Substitutions in a helical minibinder against Protein LURP-one-related 14

The starting design was a 63-residue minibinder whose two helices lay across a surface made largely of loops on Protein LURP-one-related 14, from lamiids.

Target sequence: MFVPEVRGFVPTVSIVGDDFCFPYLVDLAVKKKVGFSAKHIQVLDDNGSLLVQVDGGFWQFNKTRTMHHSLGFPIITLRTKGIWLQQQWTVHRGEGLDGSDLLYTVRKSHSFQLKTRLEVFLATNLTGEICDFRVVGSYISQSFKVYKGQTLMAEVKERFRLGGRLGNEKFEARIYPGVDYAFIVSTSHTK

Starting binder sequence: DFEEAFAKLERQLDRADRAAEEAEEDGESAERRRARRRRRRAFILSSATRSYQRYERWRRRKQ

Structure prediction before any mutation:
């Protein structure tokens, strides 16, 4: 008798908004393009329609990036903090940058393994002792998984292409039912 | 501004759906794929409305 692993969940796991939570499994394309002055990330559904995009801010003045809906209005703003090995960033509603708009913080774990591990702390997490979500990945496999406890929320995998190009990367994000894809993208592709 | 952007989104979704359908041969599996695309379109448009309403509420709180 086997107990199946739970993948996705009902009720939804809404972090940014339930409008980003498909009620079924979706595979999204994430295209990352690095230009001379800014980085651009586009998130498309499996039919090629743009859902959201992340635009870089002014590099020399601040380290913020804003996710916009395909209709043009801002959804969340990401603000990079930290130096070198303790890099982290905060995610805020709209174009907000202060504590009243804070949704969550993402920080790098102090793991010495070859695998990348990020921890996500919701603004409501008062103790900060146990992270609300974990991002676990392997540089070698170019694959990242996002967990809430034991539940797999999403799997993000870099698509291999012959003759891959510097500054142009493509990822496929498998988003399980009820999972907020704006949240997933914000944790997996900011760097 | 929103109404124009929403109409543009509708046209973009319609174009993507037509292109996908033109590449497919008819049959029962094609009918199921068309139904899936219609459901996706409905969700994306409804979600866009909800997303915009949330943004408007946030913007008003900042005034």
């Amino acid at each position: 008798m086997f107990v199946p692993e739970v993948r996705g969940f009902v009720p939804t796991v809404s972090i940014v908004g339930d409008d980003f939570c498909f009620p079924y499994l979706v595979d999204l394309a994430v295209k990352k393009k690095v230009g001379f002055s800014a980085k651009h990330i586009q998130v498309l559904d499996d039919n090629g329609s743009l859902l959201v995009q992340v635009d870089g801010g002014f590099w020399q003045f601040n380290k913020t990036r804003t996710m916009h809906h395909s209709l043009g209005f801002p959804i969340i703003t990401l603000r990079t903090k930290g130096i070198w090995l303790q890099q982290q960033w905060t995610v805020h509603r709209g174009e907000g940058l202060d504590g009243s708009d804070l949704l969550y913080t993402v920080r790098k774990s102090h793991s010495f393994q070859l695998k990348t591990r990020l921890e996500v702390f919701l603004a409501t997490n008062l103790t900060g002792e146990i992270c609300d979500f974990r991002v676990v990945g392997s540089y070698i496999s170019q694959s990242f998984k996002v967990y809430k406890g034991q539940t797999l929320m999403a799997e993000v995998k870099e698509r291999f292409r012959l003759g891959g190009r510097l500054g142009n990367e493509k990822f496929e994000a498998r988003i399980y039912p009820g999972v907020d894809y704006a949240f997933i993208v914000s944790t997996s592709h900011t760097k | 501004d929103f109404e124009e952007a929403f109409a543009k989104l509708e046209r973009q979704l319609d174009r993507a759906d037509r292109a996908a359908e033109e590449a497919e041969e008819d049959g029962e599996s094609a009918e199921r794929r068309r139904a899936r695309r219609r459901r996706r379109r409905a969700f994306i448009l409804s979600s866009a409305t909800r997303s915009y309403q949330r943004y408007e509420r946030w913007r008003r709180r900042k005034q």

Helix 2 supplied most of the interface. Its F43 and I44 gathered around target F22, Y52 and Y55 rested on target F73, and R50 and R54 paired with the target's acidic D18–D19 loop. Helix 1 leaned on target L71 and hydrogen-bonded to target N47. Nothing was measured in a laboratory: the structures were predicted, and each effect was judged by computation. Each candidate was compared with the baseline, the best design up to that point. Residues belong to the binder unless marked as the target's.

With A16L and D17N in helix 1, predicted affinity increased. Leucine packed against target S49, which alanine had only grazed, and asparagine kept the hydrogen bond to target N47. Fuller packing or the removal of a negative charge near an acidic surface may have helped. This candidate became the baseline.

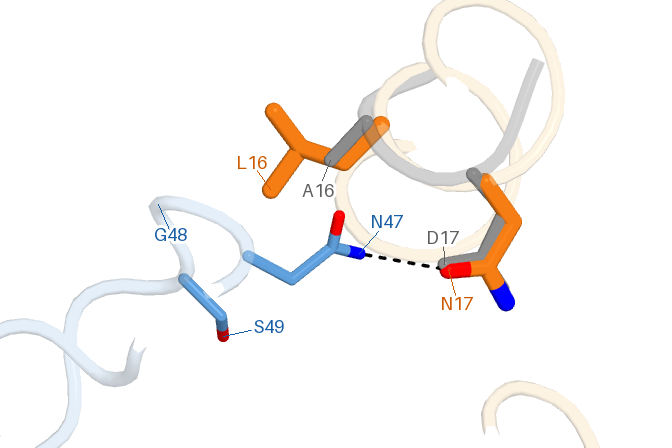
A16L and D17N beside target N47, G48 and S49, with old side chains gray, new ones orange and target residues blue. Throughout, dashed lines are the polar contacts of just the one model drawn; a bond that most other predictions lack is treated as absent in the text.

A5R with L9A made predicted affinity fall sharply. Both positions gave up their packing on target L71, and the contacts of L16 and N17 also disappeared, suggesting that this nonpolar patch held helix 1 in place.

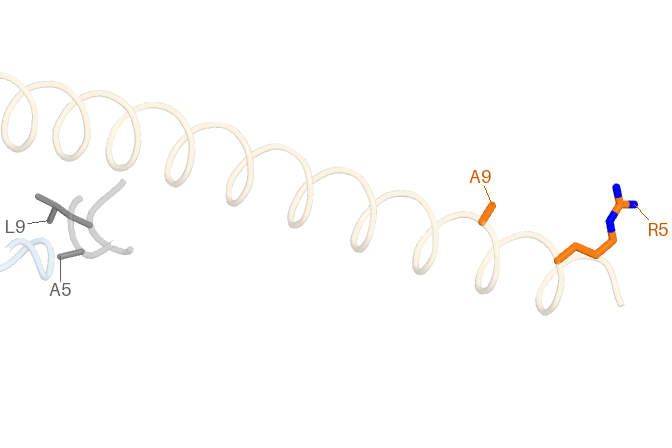
A5R and L9A, with the old binder laid onto the new pose and no target residue near enough to draw.

The pairing of L16D and A48K was computed to be strongly unfavorable. Aspartate lost the packing on target S49, while lysine, in helix 2, reached target H69. The pose shifted and helix 1 came away from target L71, perhaps because the site of the small alanine could not accommodate lysine.

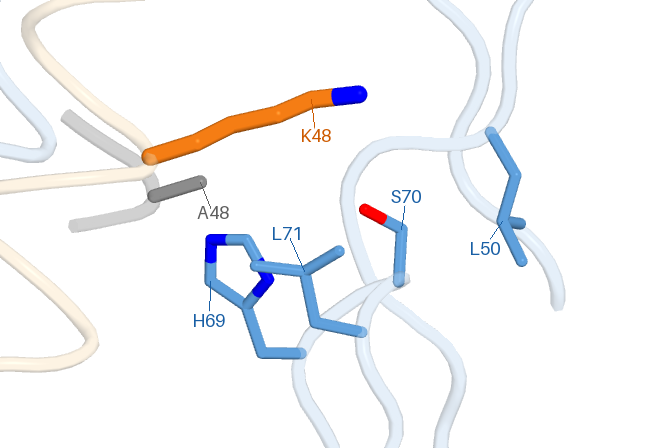
A48K with target L50, H69, S70 and L71.

Together, F2Y, L16V, R36K and I44F were predicted to be very harmful. Y2 stayed on target L71, F44 packed on target L51, and position 36 remained out of contact. Valine met target N47 instead of S49, and N17 lost its hydrogen bond. These modest changes did not clearly explain so large a drop.

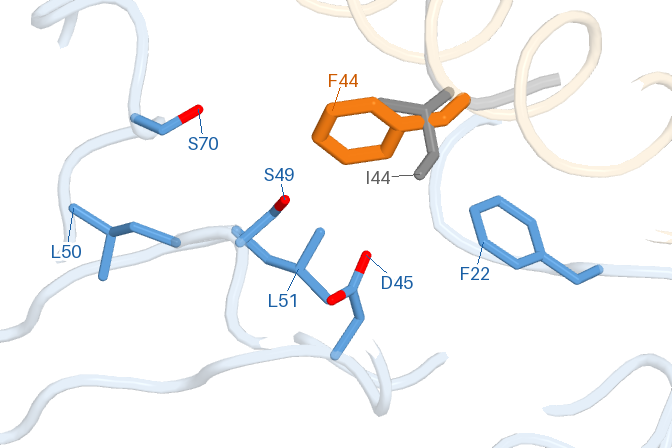
I44F among target F22, D45, S49, L50, L51 and S70.

Predicted affinity rose with Q12N and R36H, and both were carried forward. Neither original residue had made a steady contact. N12 now brushed target S49, while H36 packed on target Y24, joined there by R39 as R40 moved to target N47. Histidine's flat ring plausibly suited the tyrosine.

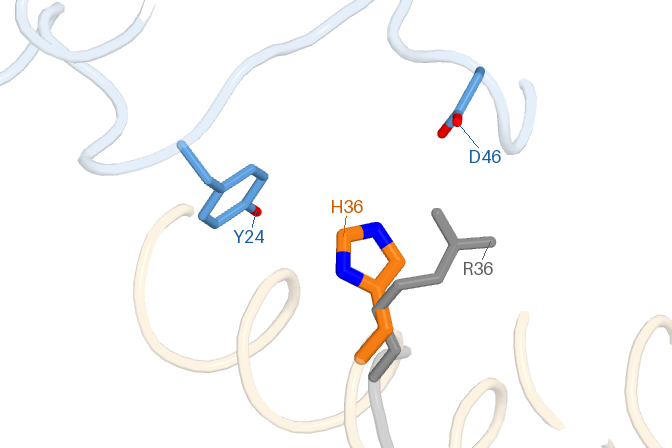
R36H near target Y24 and D46.

E24D and S47G were predicted to be harmless, but without a gain the baseline stood. Position 24, in the binder's loop, stayed clear of the target. Glycine gave up serine's hydrogen bond to the backbone of target D19, a loss possibly offset by new packing from R40 and F43.

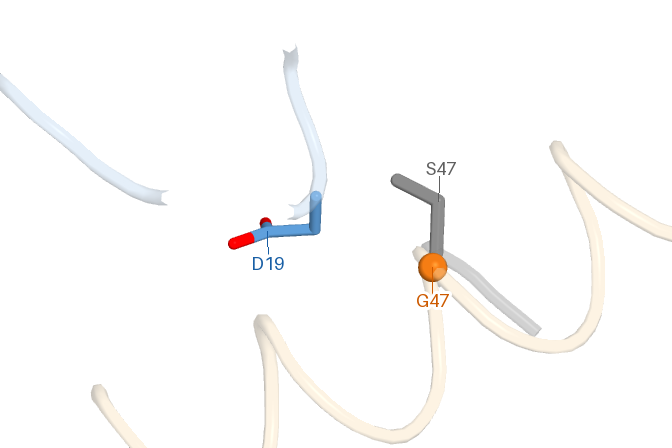
S47G beside target D19.

For L13V, Y52D, R54K and Y55R, predicted affinity decreased steeply, and the binder could not be placed reliably. L13 had only skimmed the target, but the tyrosines had covered target F73 and R54 had formed salt bridges with target D18 and D19. Replacing aromatic rings with charges on a nonpolar patch was a likely cause.

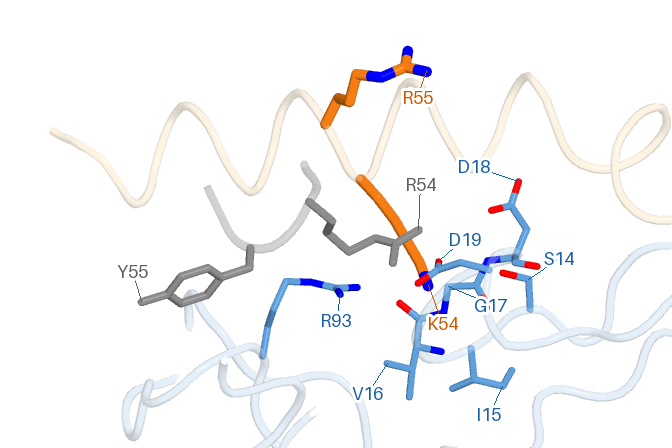
R54K and Y55R laid onto the earlier pose, with target S14 through D19 and R93.

I44R combined with A48Q also proved highly unfavorable in the computation, leaving no dependable pose. I44 had packed on target F22 and L51, and A48 had sat just against target H69, L71 and F73. Long polar side chains probably fitted poorly in this largely hydrophobic stretch.

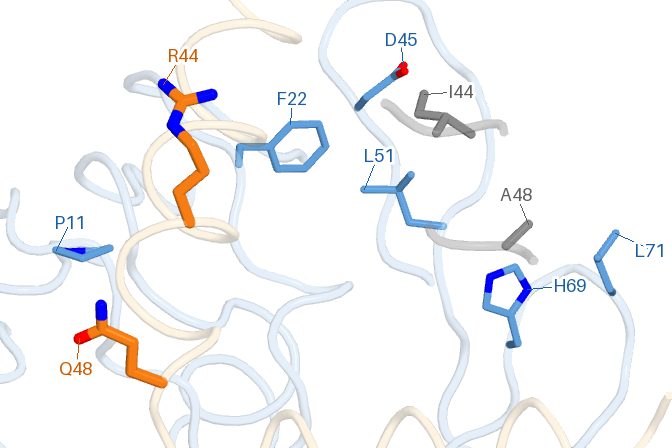
I44R and A48Q laid onto the earlier pose, with target P11, F22, D45, L51, H69 and L71.

F43A and R50Y brought a large fall in predicted affinity, with the binder's position left uncertain. Alanine removed the ring that had covered target C21, F22 and P23, and tyrosine removed the charge that had paired with target D18. Either loss could have contributed.

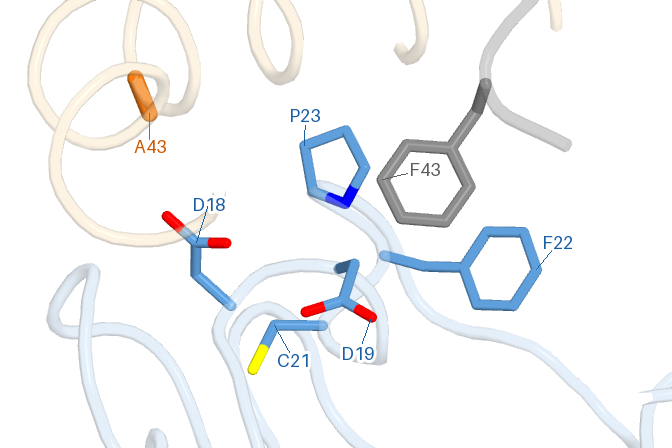
F43A laid onto the earlier pose, with target D18, D19, C21, F22 and P23.

The candidate carrying L13F, R39M, I44M and S47K was computed to be much weaker. F13 reached target S49, M44 retained isoleucine's partners, and K47 hydrogen-bonded to the backbone of target D18 instead of D19. However, positions 36 and 39 both left target Y24, R40 left target N47 and F43 left target C21, suggesting a loosened helix 2.

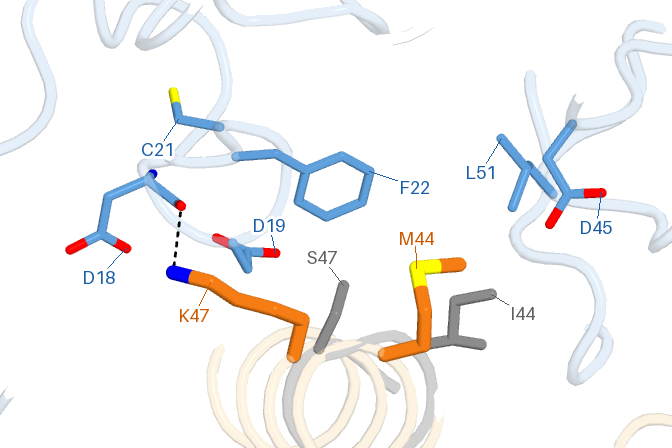
I44M and S47K with target D18, D19, C21, F22, D45 and L51.

F6Y with R50K left predicted affinity essentially unchanged and was not adopted. Position 6 still only grazed target L71. Lysine kept the packing on target D19 but lost the salt bridge to target D18, which therefore appeared dispensable at this position.

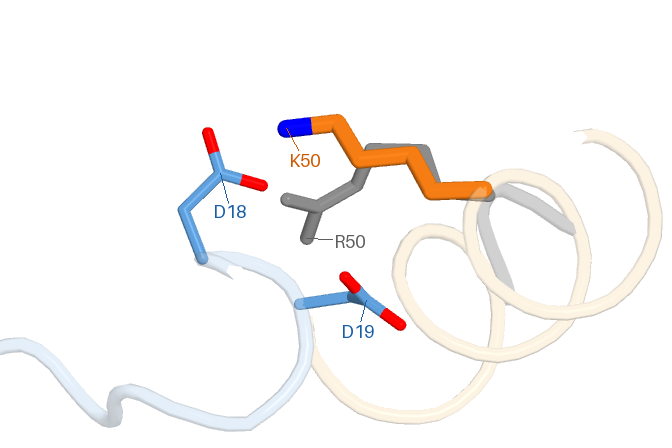
R50K beside target D18 and D19.

Predicted affinity decreased with L16A and F43Q. Alanine gave back the packing on target S49, and glutamine touched target F22 and Y24 but no longer C21 or P23. Both substitutions removed nonpolar surface, a plausible reason for the decline.

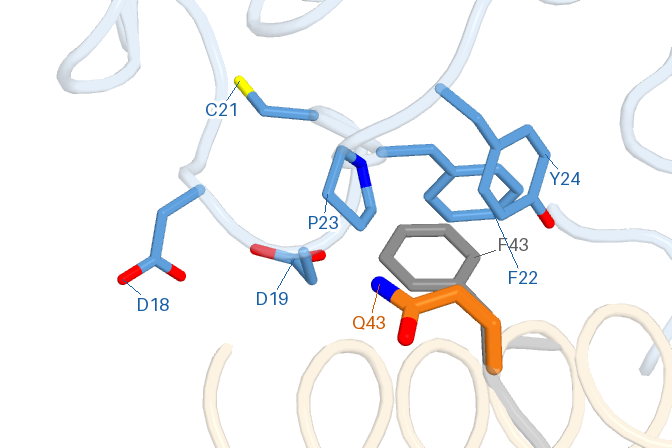
F43Q with target D18, D19, C21, F22, P23 and Y24.

F6L, R40T, A42R and T49V were jointly computed to be favorable and formed the new baseline. L6, R42 and V49 made no steady contact. Threonine exchanged arginine's salt bridges with target D45 and D46 for hydrogen bonding to target Y24, including a backbone interaction. H36 also gained a hydrogen bond to target D46, and F43 reached target D19. A shorter residue at position 40 may have let the helix sit closer, though its effect was not isolated.

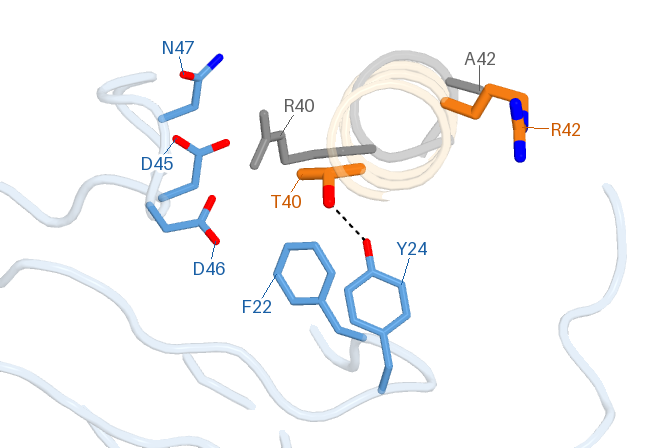
R40T and A42R with target F22, Y24, D45, D46 and N47.

Introducing L13F, S47P, R54Q and K62E was predicted to be severely harmful, and no credible pose emerged. Position 13 had been peripheral, but proline could have distorted helix 2 beside target D19. Glutamine removed the charge facing target D18 and D19, while glutamate reversed the one facing target D98 and D101.

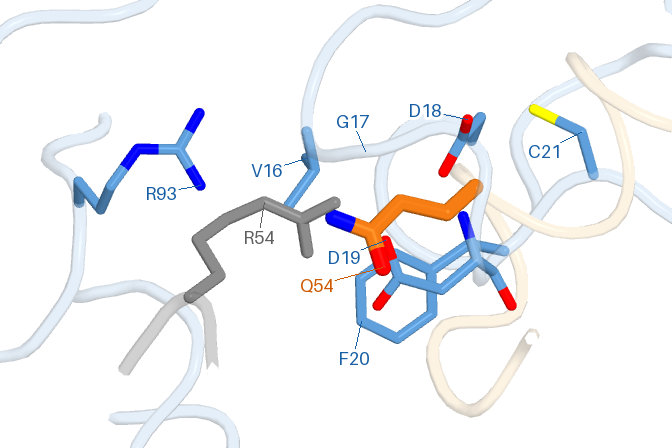
R54Q laid onto the earlier pose, with target V16 through C21 and R93.

L13H and F43L lowered predicted affinity. Histidine gained a hydrogen bond to target S49, but leucine traded target D19 and C21 for Y24, and T40 lost its backbone hydrogen bond. Hydrophobicity alone seemed insufficient to replace the broad phenyl ring.

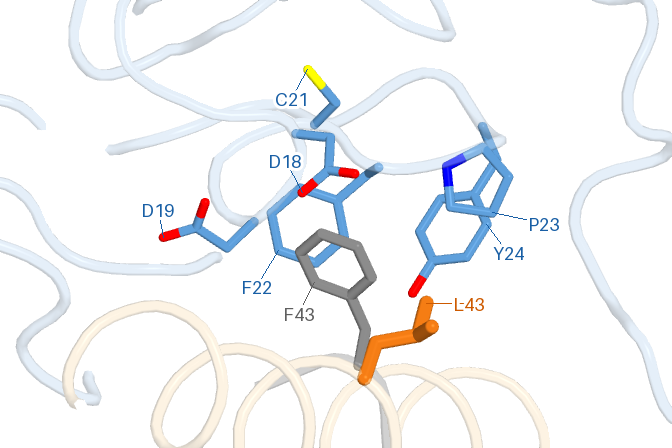
F43L with target D18, D19, C21, F22, P23 and Y24.

L16K and R50F were computed to be about neutral, so the baseline remained. Lysine packed on target G48 and S49, presumably standing in for leucine with its long aliphatic stem. F50 packed on target F2 and D19, while both positions 50 and 54 lost their salt bridges to target D18. This tolerance pointed to F43A as the likelier source of harm when it was paired with R50Y.

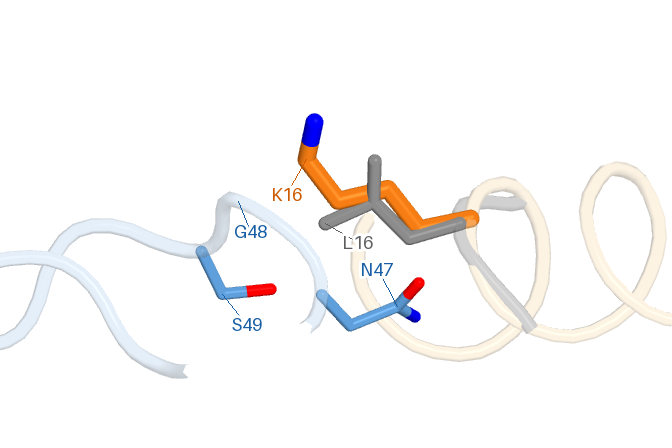
L16K beside target N47, G48 and S49.

With F43T, I44L, S51A and R54M, predicted affinity fell heavily and the binder had no well-defined placement. The substitutions removed the ring on target C21–P23, reshaped the side chain on target L51, and eliminated both the hydrogen bond from S51 and the charge of R54 at target D19. Their separate effects could not be distinguished.

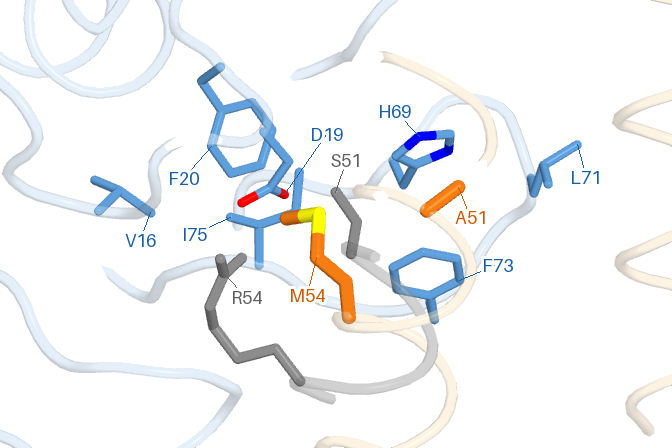
R54M and S51A laid onto the earlier pose, with target V16, D19, F20, H69, L71, F73 and I75.

The best design overall carried F6L, Q12N, A16L, D17N, R36H, R40T, A42R and T49V. It was computed to be far more favorable than the start, with a confidently predicted interface.

Final binder sequence: DFEEALAKLERNLDRLNRAAEEAEEDGESAERRRAHRRRTRRFILSSAVRSYQRYERWRRRKQ

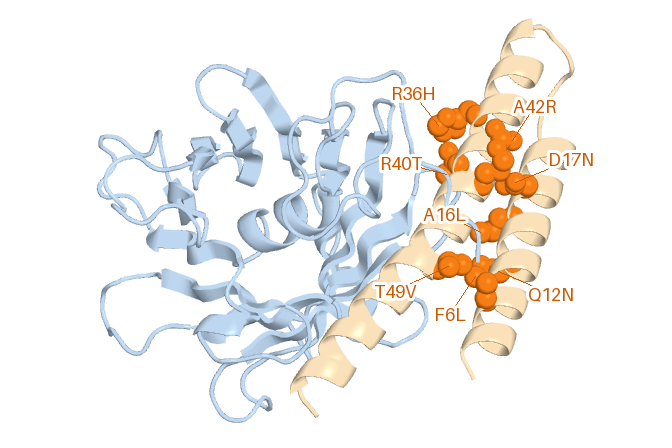
The final complex, with the target pale blue, the binder pale orange and side chains that differ from the start as orange spheres.

The predictions favored a nonpolar center: phenylalanine at 43 over target C21–P23, isoleucine at 44 on target L51, a small residue at 48, and tyrosines at 52 and 55 on target F73. Helix 1 did best with F2 and L9 on target L71, a long side chain at 16 against target S49, and asparagine at 17 beside target N47. Around this center, the favored arrangement placed H36 and T40 at target Y24, S51 and R54 at target D19, and K62 at target D98 and D101. W58, lying on target R93–E95, was never varied, whereas positions 6 and 50 tolerated change.

Since substitutions always came in groups, these preferences remained inferences. The predictions argued against replacing F43, introducing charges at 44, 48, 52 or 55, stripping the packing from target L71, placing proline within helix 2, or removing the positive charges that faced target D19 and D101.